User: The target is an anaerobic benzoate catabolism transcriptional regulator from Bacillota, and the site is a mostly helical, acidic patch.

Target sequence: MKPINYKALGAKIKEYRKKENITQEQLAEMADISLSHMSNVETASVSVSLPALKLIADALGVTIDELLVDSYSKKQKKYFYSKKMDLIMEQCETVEQEIIVNTVSTLADNLLKSRKKKGV

Starting minibinder: MPSPEEIRRLKREVFDLIFRLMQIARRRARAGDPRARERWEALFEGRRYARARVRAGGPDTEEFLLRSAERYARALEEAEAE

Structure prediction before any mutation:
Amino acid sequence: MKPINYKALGAKIKEYRKKENITQEQLAEMADISLSHMSNVETASVSVSLPALKLIADALGVTIDELLVDSYSKKQKKYFYSKKMDLIMEQCETVEQEIIVNTVSTLADNLLKSRKKKGV
Amino acid sequence: MPSPEEIRRLKREVFDLIFRLMQIARRRARAGDPRARERWEALFEGRRYARARVRAGGPDTEEFLLRSAERYARALEEAEAE
């Protein structure tokens, strides 16, 4: 059993917020919390409540799993990424799916080779 | 005279509509639509205004929410048809 890593959670919230070009004030407004509270959540100065976390995830257009992935076990991470890939593929035509699979396979092979080169 | 429960229901409806519109705008921005960020910002400001308007209260709150729900529902219909 792995506890929630609130520092990783706060970092993930900030990462998605910046990716969407949303300010802390905008996110706080959308999540129905004060700017001060939003800042404390991003820095892990407080443990965010589940209701607030749900509103933050909705505001960022991501799932709670996407925010919590760094708190997951290795097995849970594999399931999370596998499911995320399934959702991507569902949006694609068969030819696009084939391209994606081939690209991912090549990338995975290259990453494995790179890891072995670094001396492990 | 509208009940507090009716106001909460209407607020929830308006905010759900705005949320759906903002998600569409986000997806379009990710797909390269050059106007999508502007649409997202306008929806954000509309949401901010609606929240402030409901928090302030007043006799016009229900009418404001009904008009907002109608406007955003129509906008959602148009966005989904694209």
């Amino acid at each position: 059993m792995k506890p929630i890593n609130y520092k990783a959670l706060g970092a993930k919230i900030k990462e998605y917020r910046k990716k969407e070009n949303i300010t802390q004030e905008q996110l706080a407004e959308m999540a129905d919390i004060s700017l001060s509270h939003m800042s404390n959540v991003e820095t892990a100065s407080v443990s965010v409540s589940l209701p607030a976390l749900k509103l933050i995830a909705d505001a960022l257009g991501v799932t709670i799993d996407e925010l919590l992935v760094d708190s997951y076990s290795k097995k849970q991470k594999k399931y999370f990424y596998s499911k995320k890939m399934d959702l991507i593929m569902e949006q694609c035509e068969t030819v696009e799916q084939e391209i994606i699979v081939n690209t991912v396979s090549t990338l995975a092979d290259n990453l494995l080779k790179s890891r072995k080169k670094k001396g492990v | 005279m509208p009940s507090p429960e009716e106001i909460r229901r209407l607020k929830r409806e308006v905010f759900d509509l705005i949320f759906r519109l903002m998600q569409i705008a986000r997806r379009r921005a990710r797909a390269g639509d050059p106007r999508a960020r502007e649409r997202w910002e306008a929806l954000f400001e509309g949401r901010r205004y609606a929240r402030a308007r409901v928090r302030a209260g007043g006799p016009d709150t229900e009418e404001f929410l009904l008009r907002s729900a109608e406007r955003y529902a129509r906008a959602l219909e148009e966005a989904e048809a694209e």

How do they meet?

Expert: All structures and outcomes here are computed predictions, with no binding measurements behind them. The binder's first helix lies against target E20, M30 and D58 to L60, while its second runs along target residues from E20 to D32. Arginines face the acidic groups, and binder M22, W40 and F44 cover a hydrophobic patch formed by target I22 and M30.

User: What does the replacement R51K do?

Expert: It ranks better and becomes the incumbent, the design that edits build on. On the second helix, lysine keeps the salt bridges to target E29 and D32 but gives up arginine's packing and its hydrogen bond to the E29 backbone. Positive charge seems sufficient here, though the contacts don't explain the gain.

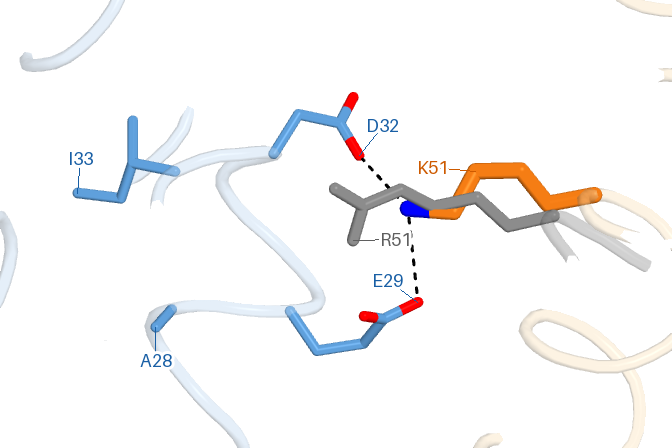
R51K beside target E29 and D32, with the old side chain gray, the new one orange and target residues blue. Throughout, dashed lines are the polar contacts of just the one model drawn; the discussion ignores those that don't recur across predictions.

User: How does M22E/E41M fare?

Expert: This step ranks worse and is dropped. Binder M22 rests against target M30, which glutamate hardly reaches, and methionine at 41 loses the hydrogen bond from E41 to target Q26. Nearby contacts shift too, and binder R26 loses its salt bridge to target E20. Either a charge beside the hydrophobic patch or the missing polar bond could be responsible.

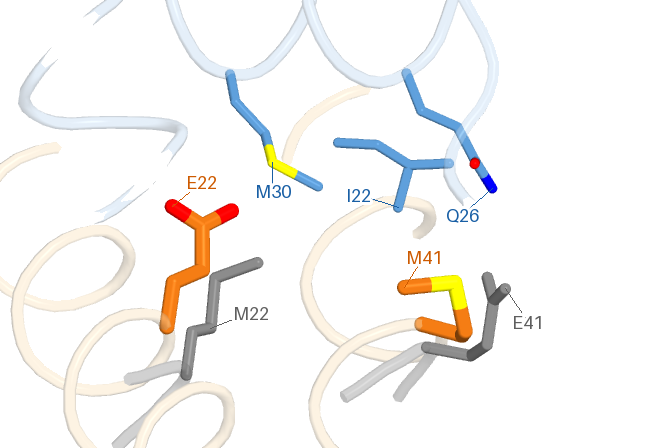
M22E/E41M with target I22, Q26 and M30.

User: And Q23H/K51R?

Expert: By the model, it is far less likely to bind. In the incumbent, Q23 grazes target D58 and G61 and K51 pairs with target E29 and D32, but the variant cannot be placed reliably. It amounts to the starting design plus Q23H, which casts suspicion on histidine in these surroundings.

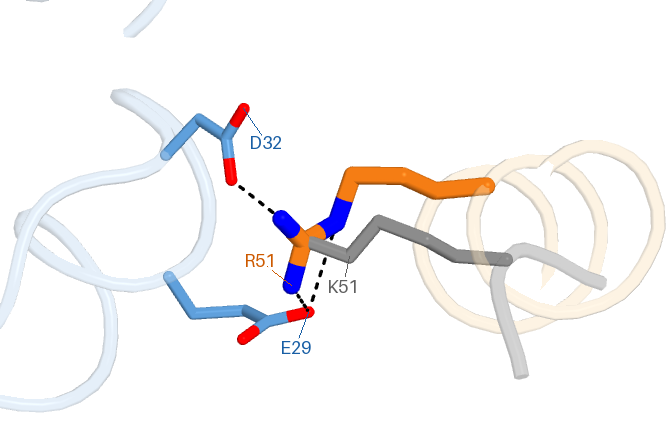
K51R with target E29 and D32.

User: What about F19W?

Expert: The ranking is essentially unchanged, so F19 stays. This first-helix phenylalanine lies against target D58, whereas tryptophan donates a hydrogen bond to that residue's backbone. The trade brings no evident advantage.

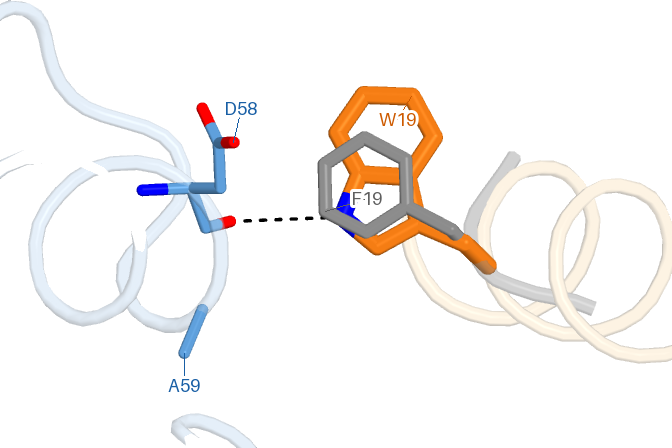
F19W beside target D58 and A59.

User: What happens with R26E/R30Q?

Expert: It ranks far worse, with no dependable bound arrangement. Both first-helix arginines form salt bridges with target E20, and R26 also touches target L60 and G61 and bonds to the A59 backbone. Removing both positive charges and putting an acid near E20 probably turns attraction into repulsion.

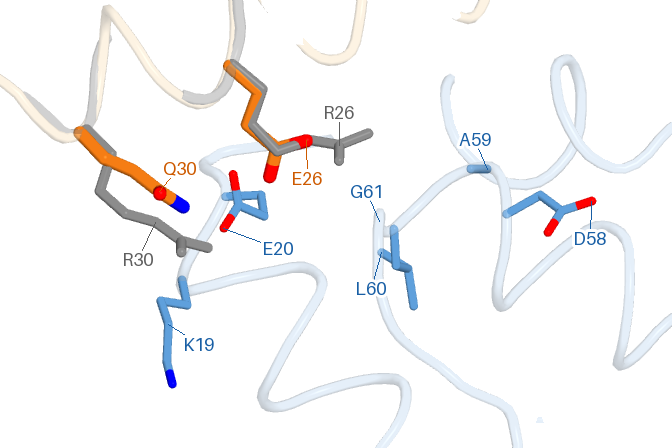
R26E/R30Q laid onto the earlier design's pose, near target E20, A59 and L60.

User: How about R26L/E41R?

Expert: The model finds it far less likely to bind and settles on no clear pose. Leucine cannot reproduce binder R26's polar bonds to target E20 and A59, while E41R replaces the hydrogen-bond partner of target Q26. This step cannot separate the two effects.

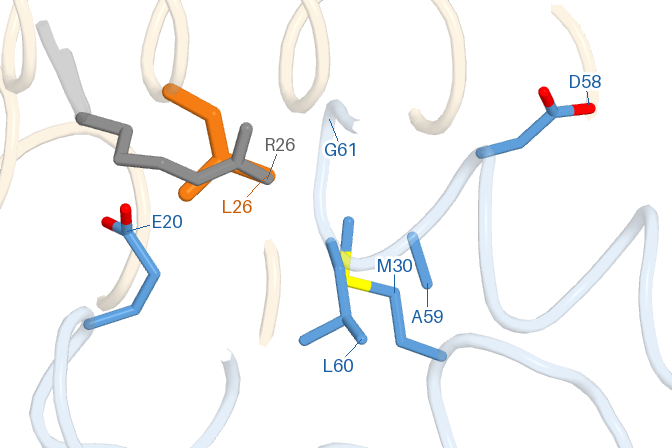
R26L with target E20, A59 and L60.

User: And R26Y alone?

Expert: That ranks far worse, and its placement is uncertain. Tyrosine cannot form arginine's salt bridge with target E20, and its rigid ring may fit poorly where the flexible chain runs past target L60 and G61.

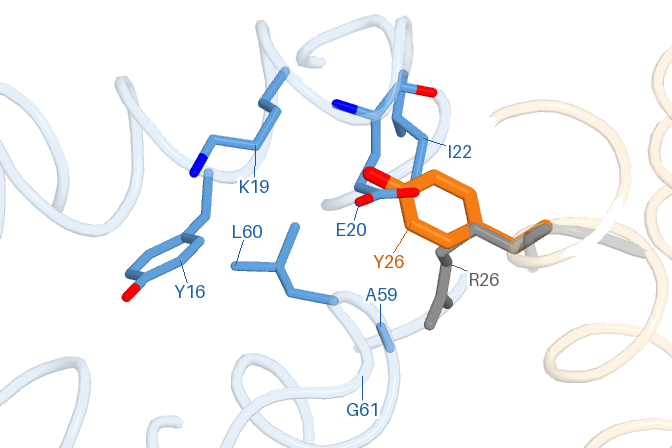
R26Y overlaid on the earlier design's pose, among target E20, A59, L60 and G61.

User: What does R30I/R37I give?

Expert: A far worse ranking, without a trustworthy complex. Binder R30 pairs with target E20, and R37, on the second helix, hydrogen-bonds to the backbone of target E20 and N21. An isoleucine side chain can do neither job, so either loss could matter.

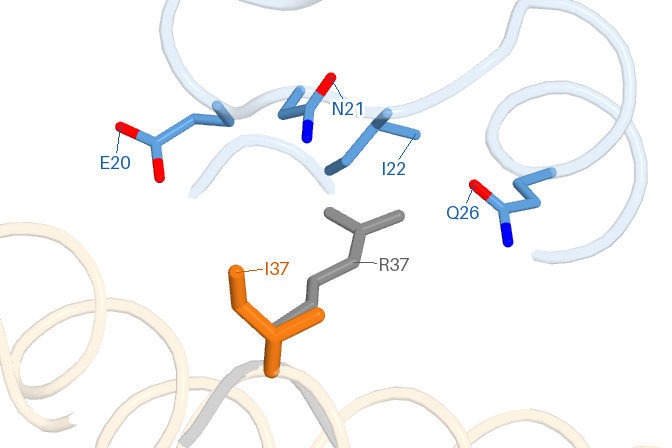
R37I laid onto the earlier design's pose, near target E20, N21 and I22.

User: What about R37S?

Expert: It is far less likely to bind, by the model, and has no reliable pose. This single replacement shows that binder position 37 matters on its own. Serine can donate a hydrogen bond, but is probably too short to reach the backbone of target E20 and N21 as arginine does.

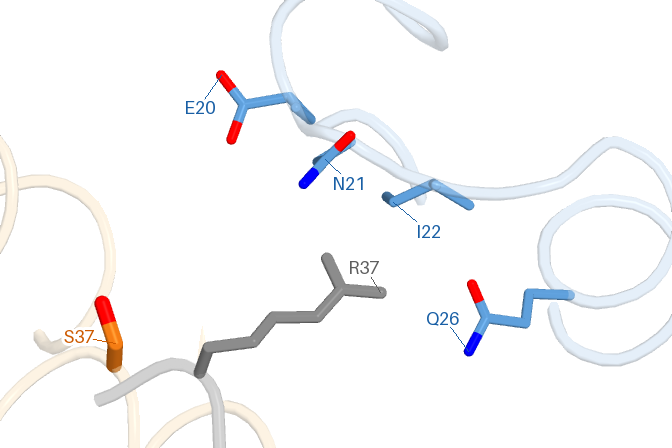
R37S with target E20, N21 and I22.

User: How does E41L/R47Y come out?

Expert: It ranks far worse, and the model cannot position it with confidence. In the incumbent, second-helix R47 forms salt bridges with target E29 and D32 and bonds to the E29 and M30 backbone, while binder E41 bonds to target Q26. Uncharged replacements plausibly undo this polar network, though neither is tested alone.

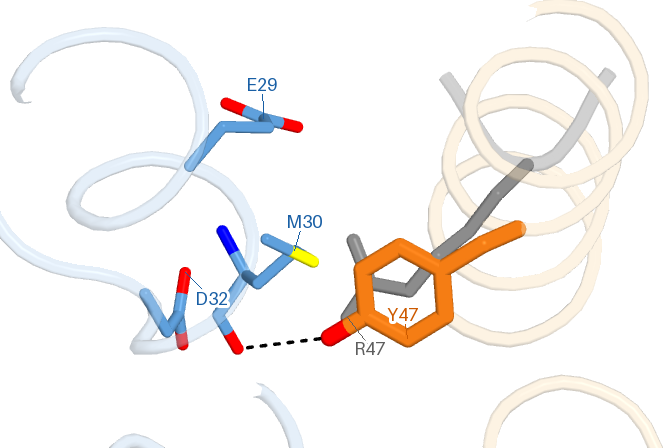
R47Y beside target E29, M30 and D32.

User: And F19L/A36G?

Expert: This pair ranks better, and both join K51 in the incumbent. Leucine rests against target D58 just as phenylalanine does, and binder position 36, in the second helix, has no steady target contact before or after. The contacts leave the improvement unexplained.

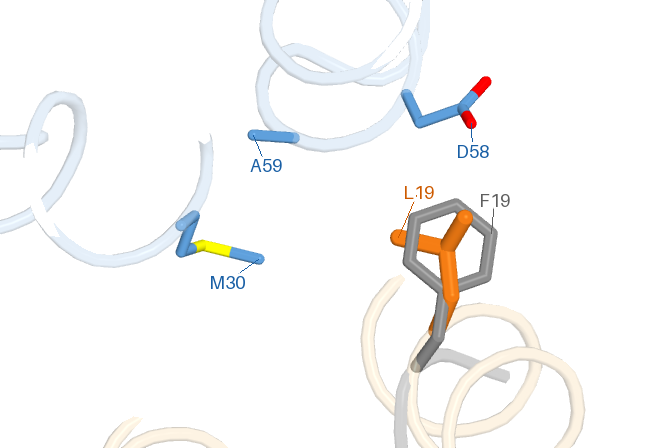
F19L with target M30, D58 and A59.

User: What is the effect of E41L/K51I?

Expert: Binding becomes far less likely, by the model, and no convincing pose emerges. Binder E41 bonds to target Q26, and K51 engages the charges of target E29 and D32 along with the E29 backbone. Hydrocarbon side chains offer none of this, which may leave those polar groups without partners.

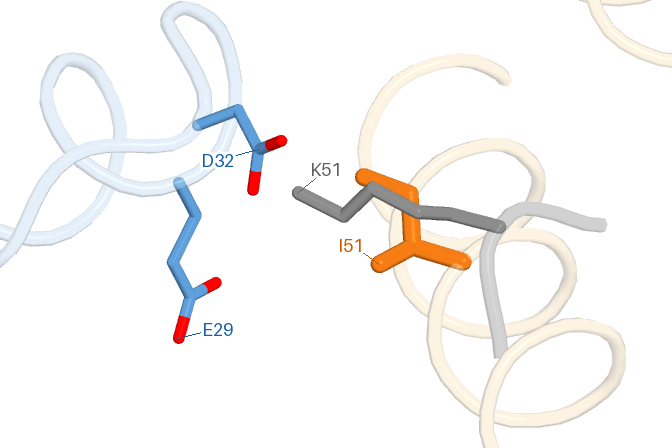
K51I beside target E29 and D32.

User: What about Q23H/R26L?

Expert: It ranks better and becomes the incumbent. Histidine keeps glutamine's hydrogen bond to the target D58 backbone and adds contact with G61. Leucine still lies against target E20, but gives up arginine's salt bridge, its L60 contact and its bond to A59. Meanwhile binder R30 gains packing against target E20 and a bond to the L60 backbone, and binder K51 loses its backbone bond to target E29.

Each replacement appears earlier in a pair that ranks far worse. Perhaps the smaller leucine makes room for histidine while R30 takes over part of R26's role, although the earlier partner replacements and the arrival of L19 and G36 could also account for the difference.

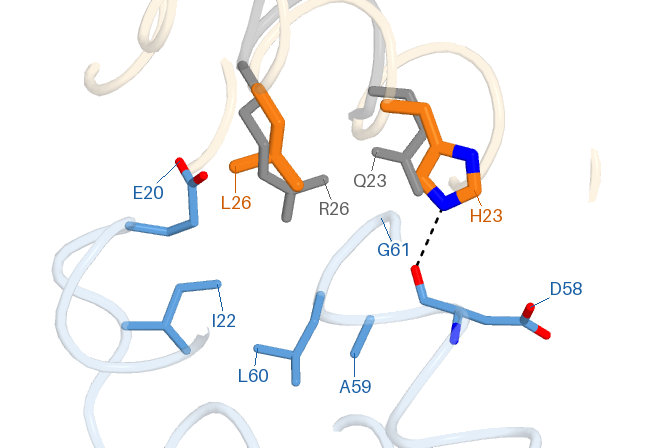
Q23H/R26L with target E20, D58, L60 and G61.

User: How does R37Y/F44L do?

Expert: It ranks far worse, with no well-defined placement. Tyrosine replaces the arginine that holds the backbone of target E20 and N21, and leucine replaces a ring lying across target Q26, E29 and M30. Given R37S, losing R37 is the likelier cause, but leucine may contribute.

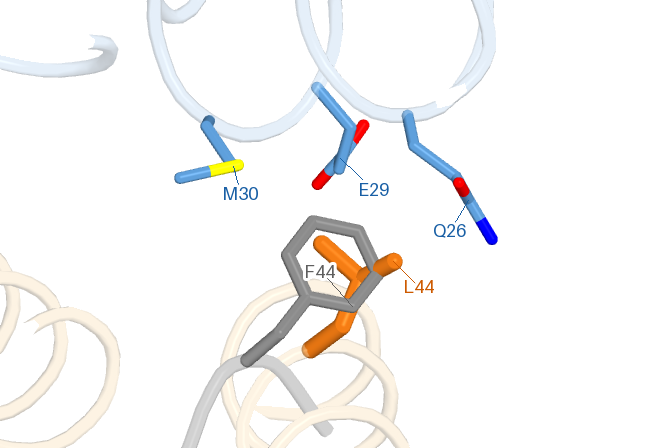
F44L with target Q26, E29 and M30.

User: And W40F/F44M?

Expert: The model rates it more likely to bind, and both replacements are carried forward. On the second helix, F40 keeps tryptophan's contacts with target I22 and Q26 and also reaches M30, while binder M44 retains those with target Q26, E29 and M30. A smaller ring and a flexible neighbor may let the helices settle differently: binder L19 and H23 now reach target A59, and L26 meets target I22. Some contacts go, including binder K51's salt bridge to target D32 and R30's bond to target L60.

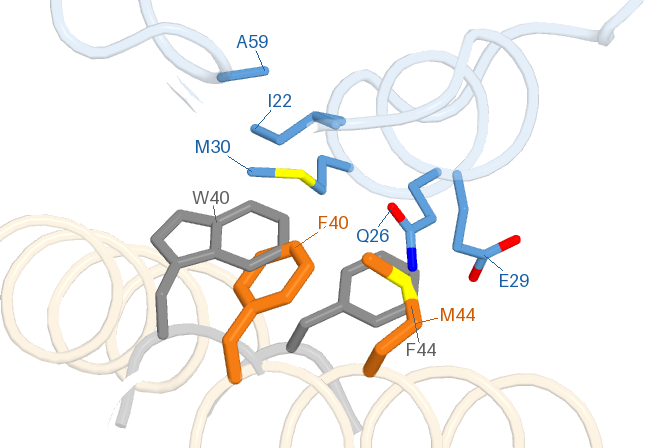
W40F/F44M with target I22, Q26, E29 and M30.

User: What does R48S/K51Q do?

Expert: This step ranks far worse. Binder R48 pairs with target E25 and leans on E29, whereas serine only brushes E29. Glutamine at 51 exchanges the salt bridge to target E29 for a hydrogen bond to D32. That neutral bond probably cannot make up for losing two positive charges along an acidic stretch.

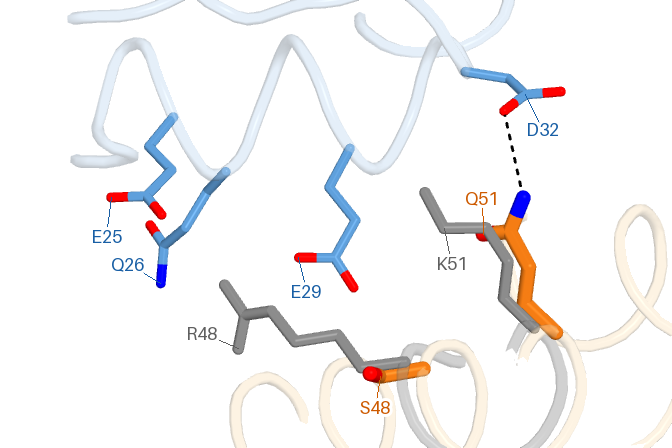
R48S/K51Q beside target E25, E29 and D32.

User: And L19F/R47E?

Expert: It is far less likely to bind, by the model. Glutamate puts a negative charge next to target E29, where R47 supplies a salt bridge and a backbone hydrogen bond. Binder R48 also loses target E25, although K51 regains target D32. Phenylalanine at 19 contacts target M30 instead of A59. Since earlier incumbents carry F19, repulsion at 47 is the more plausible cause.

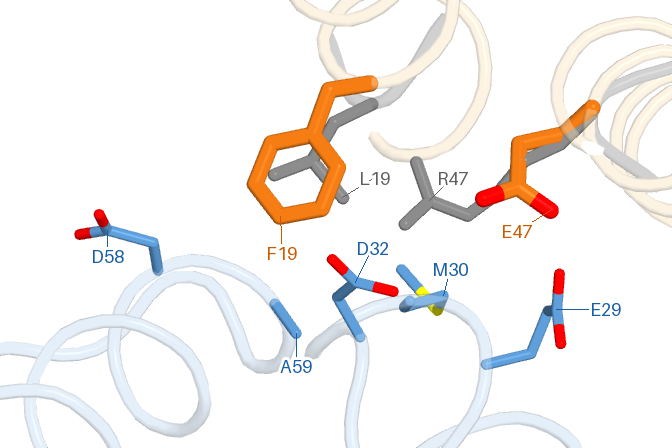
L19F/R47E with target E29, M30, D32 and A59.

User: Which design is best overall?

Expert: The incumbent carrying F19L/Q23H/R26L/A36G/W40F/F44M/R51K. It ranks far better than the start, and its interface is predicted with confidence.

Final sequence: MPSPEEIRRLKREVFDLILRLMHIALRRARAGDPRGRERFEALMEGRRYAKARVRAGGPDTEEFLLRSAERYARALEEAEAE

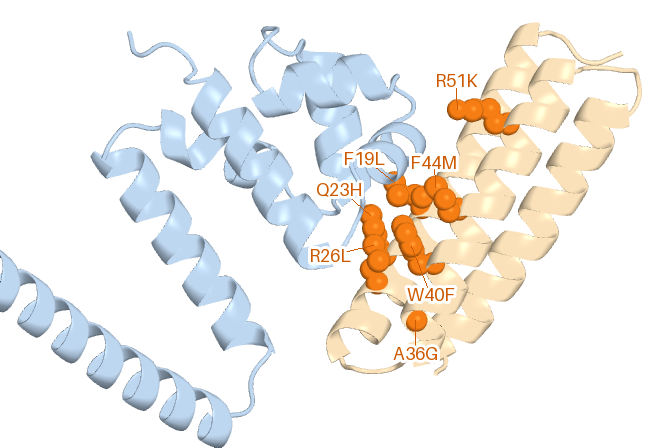
The whole final complex, with the target pale blue, the binder pale orange and side chains that differ from the start as orange spheres.

User: So what does this target want from a binder?

Expert: The predictions favor a hydrophobic center bordered by long, positively charged side chains. In the center, binder M22, L26, F40 and M44 cover target I22 and M30, with phenylalanine and methionine at 40 and 44 preferred as a pair over the bulkier originals. Around them, binder R30 pairs with target E20, R48 with target E25, and R47 and K51 with target E29.

Hydrogen bonds complete the interface: binder R37 to the backbone of target E20 and N21, H23 to that of target D58 and A59, and E41 to target Q26. The case for R37 rests on a single replacement, while most others come from pairs. H23 and L26 are favored together, in a design that also has L19 and G36.

The predictions argue against acids at binder positions 22, 26 and 47, tyrosine at 26, shortening R37, and stripping positive charge from the second helix where it faces the target's acidic residues.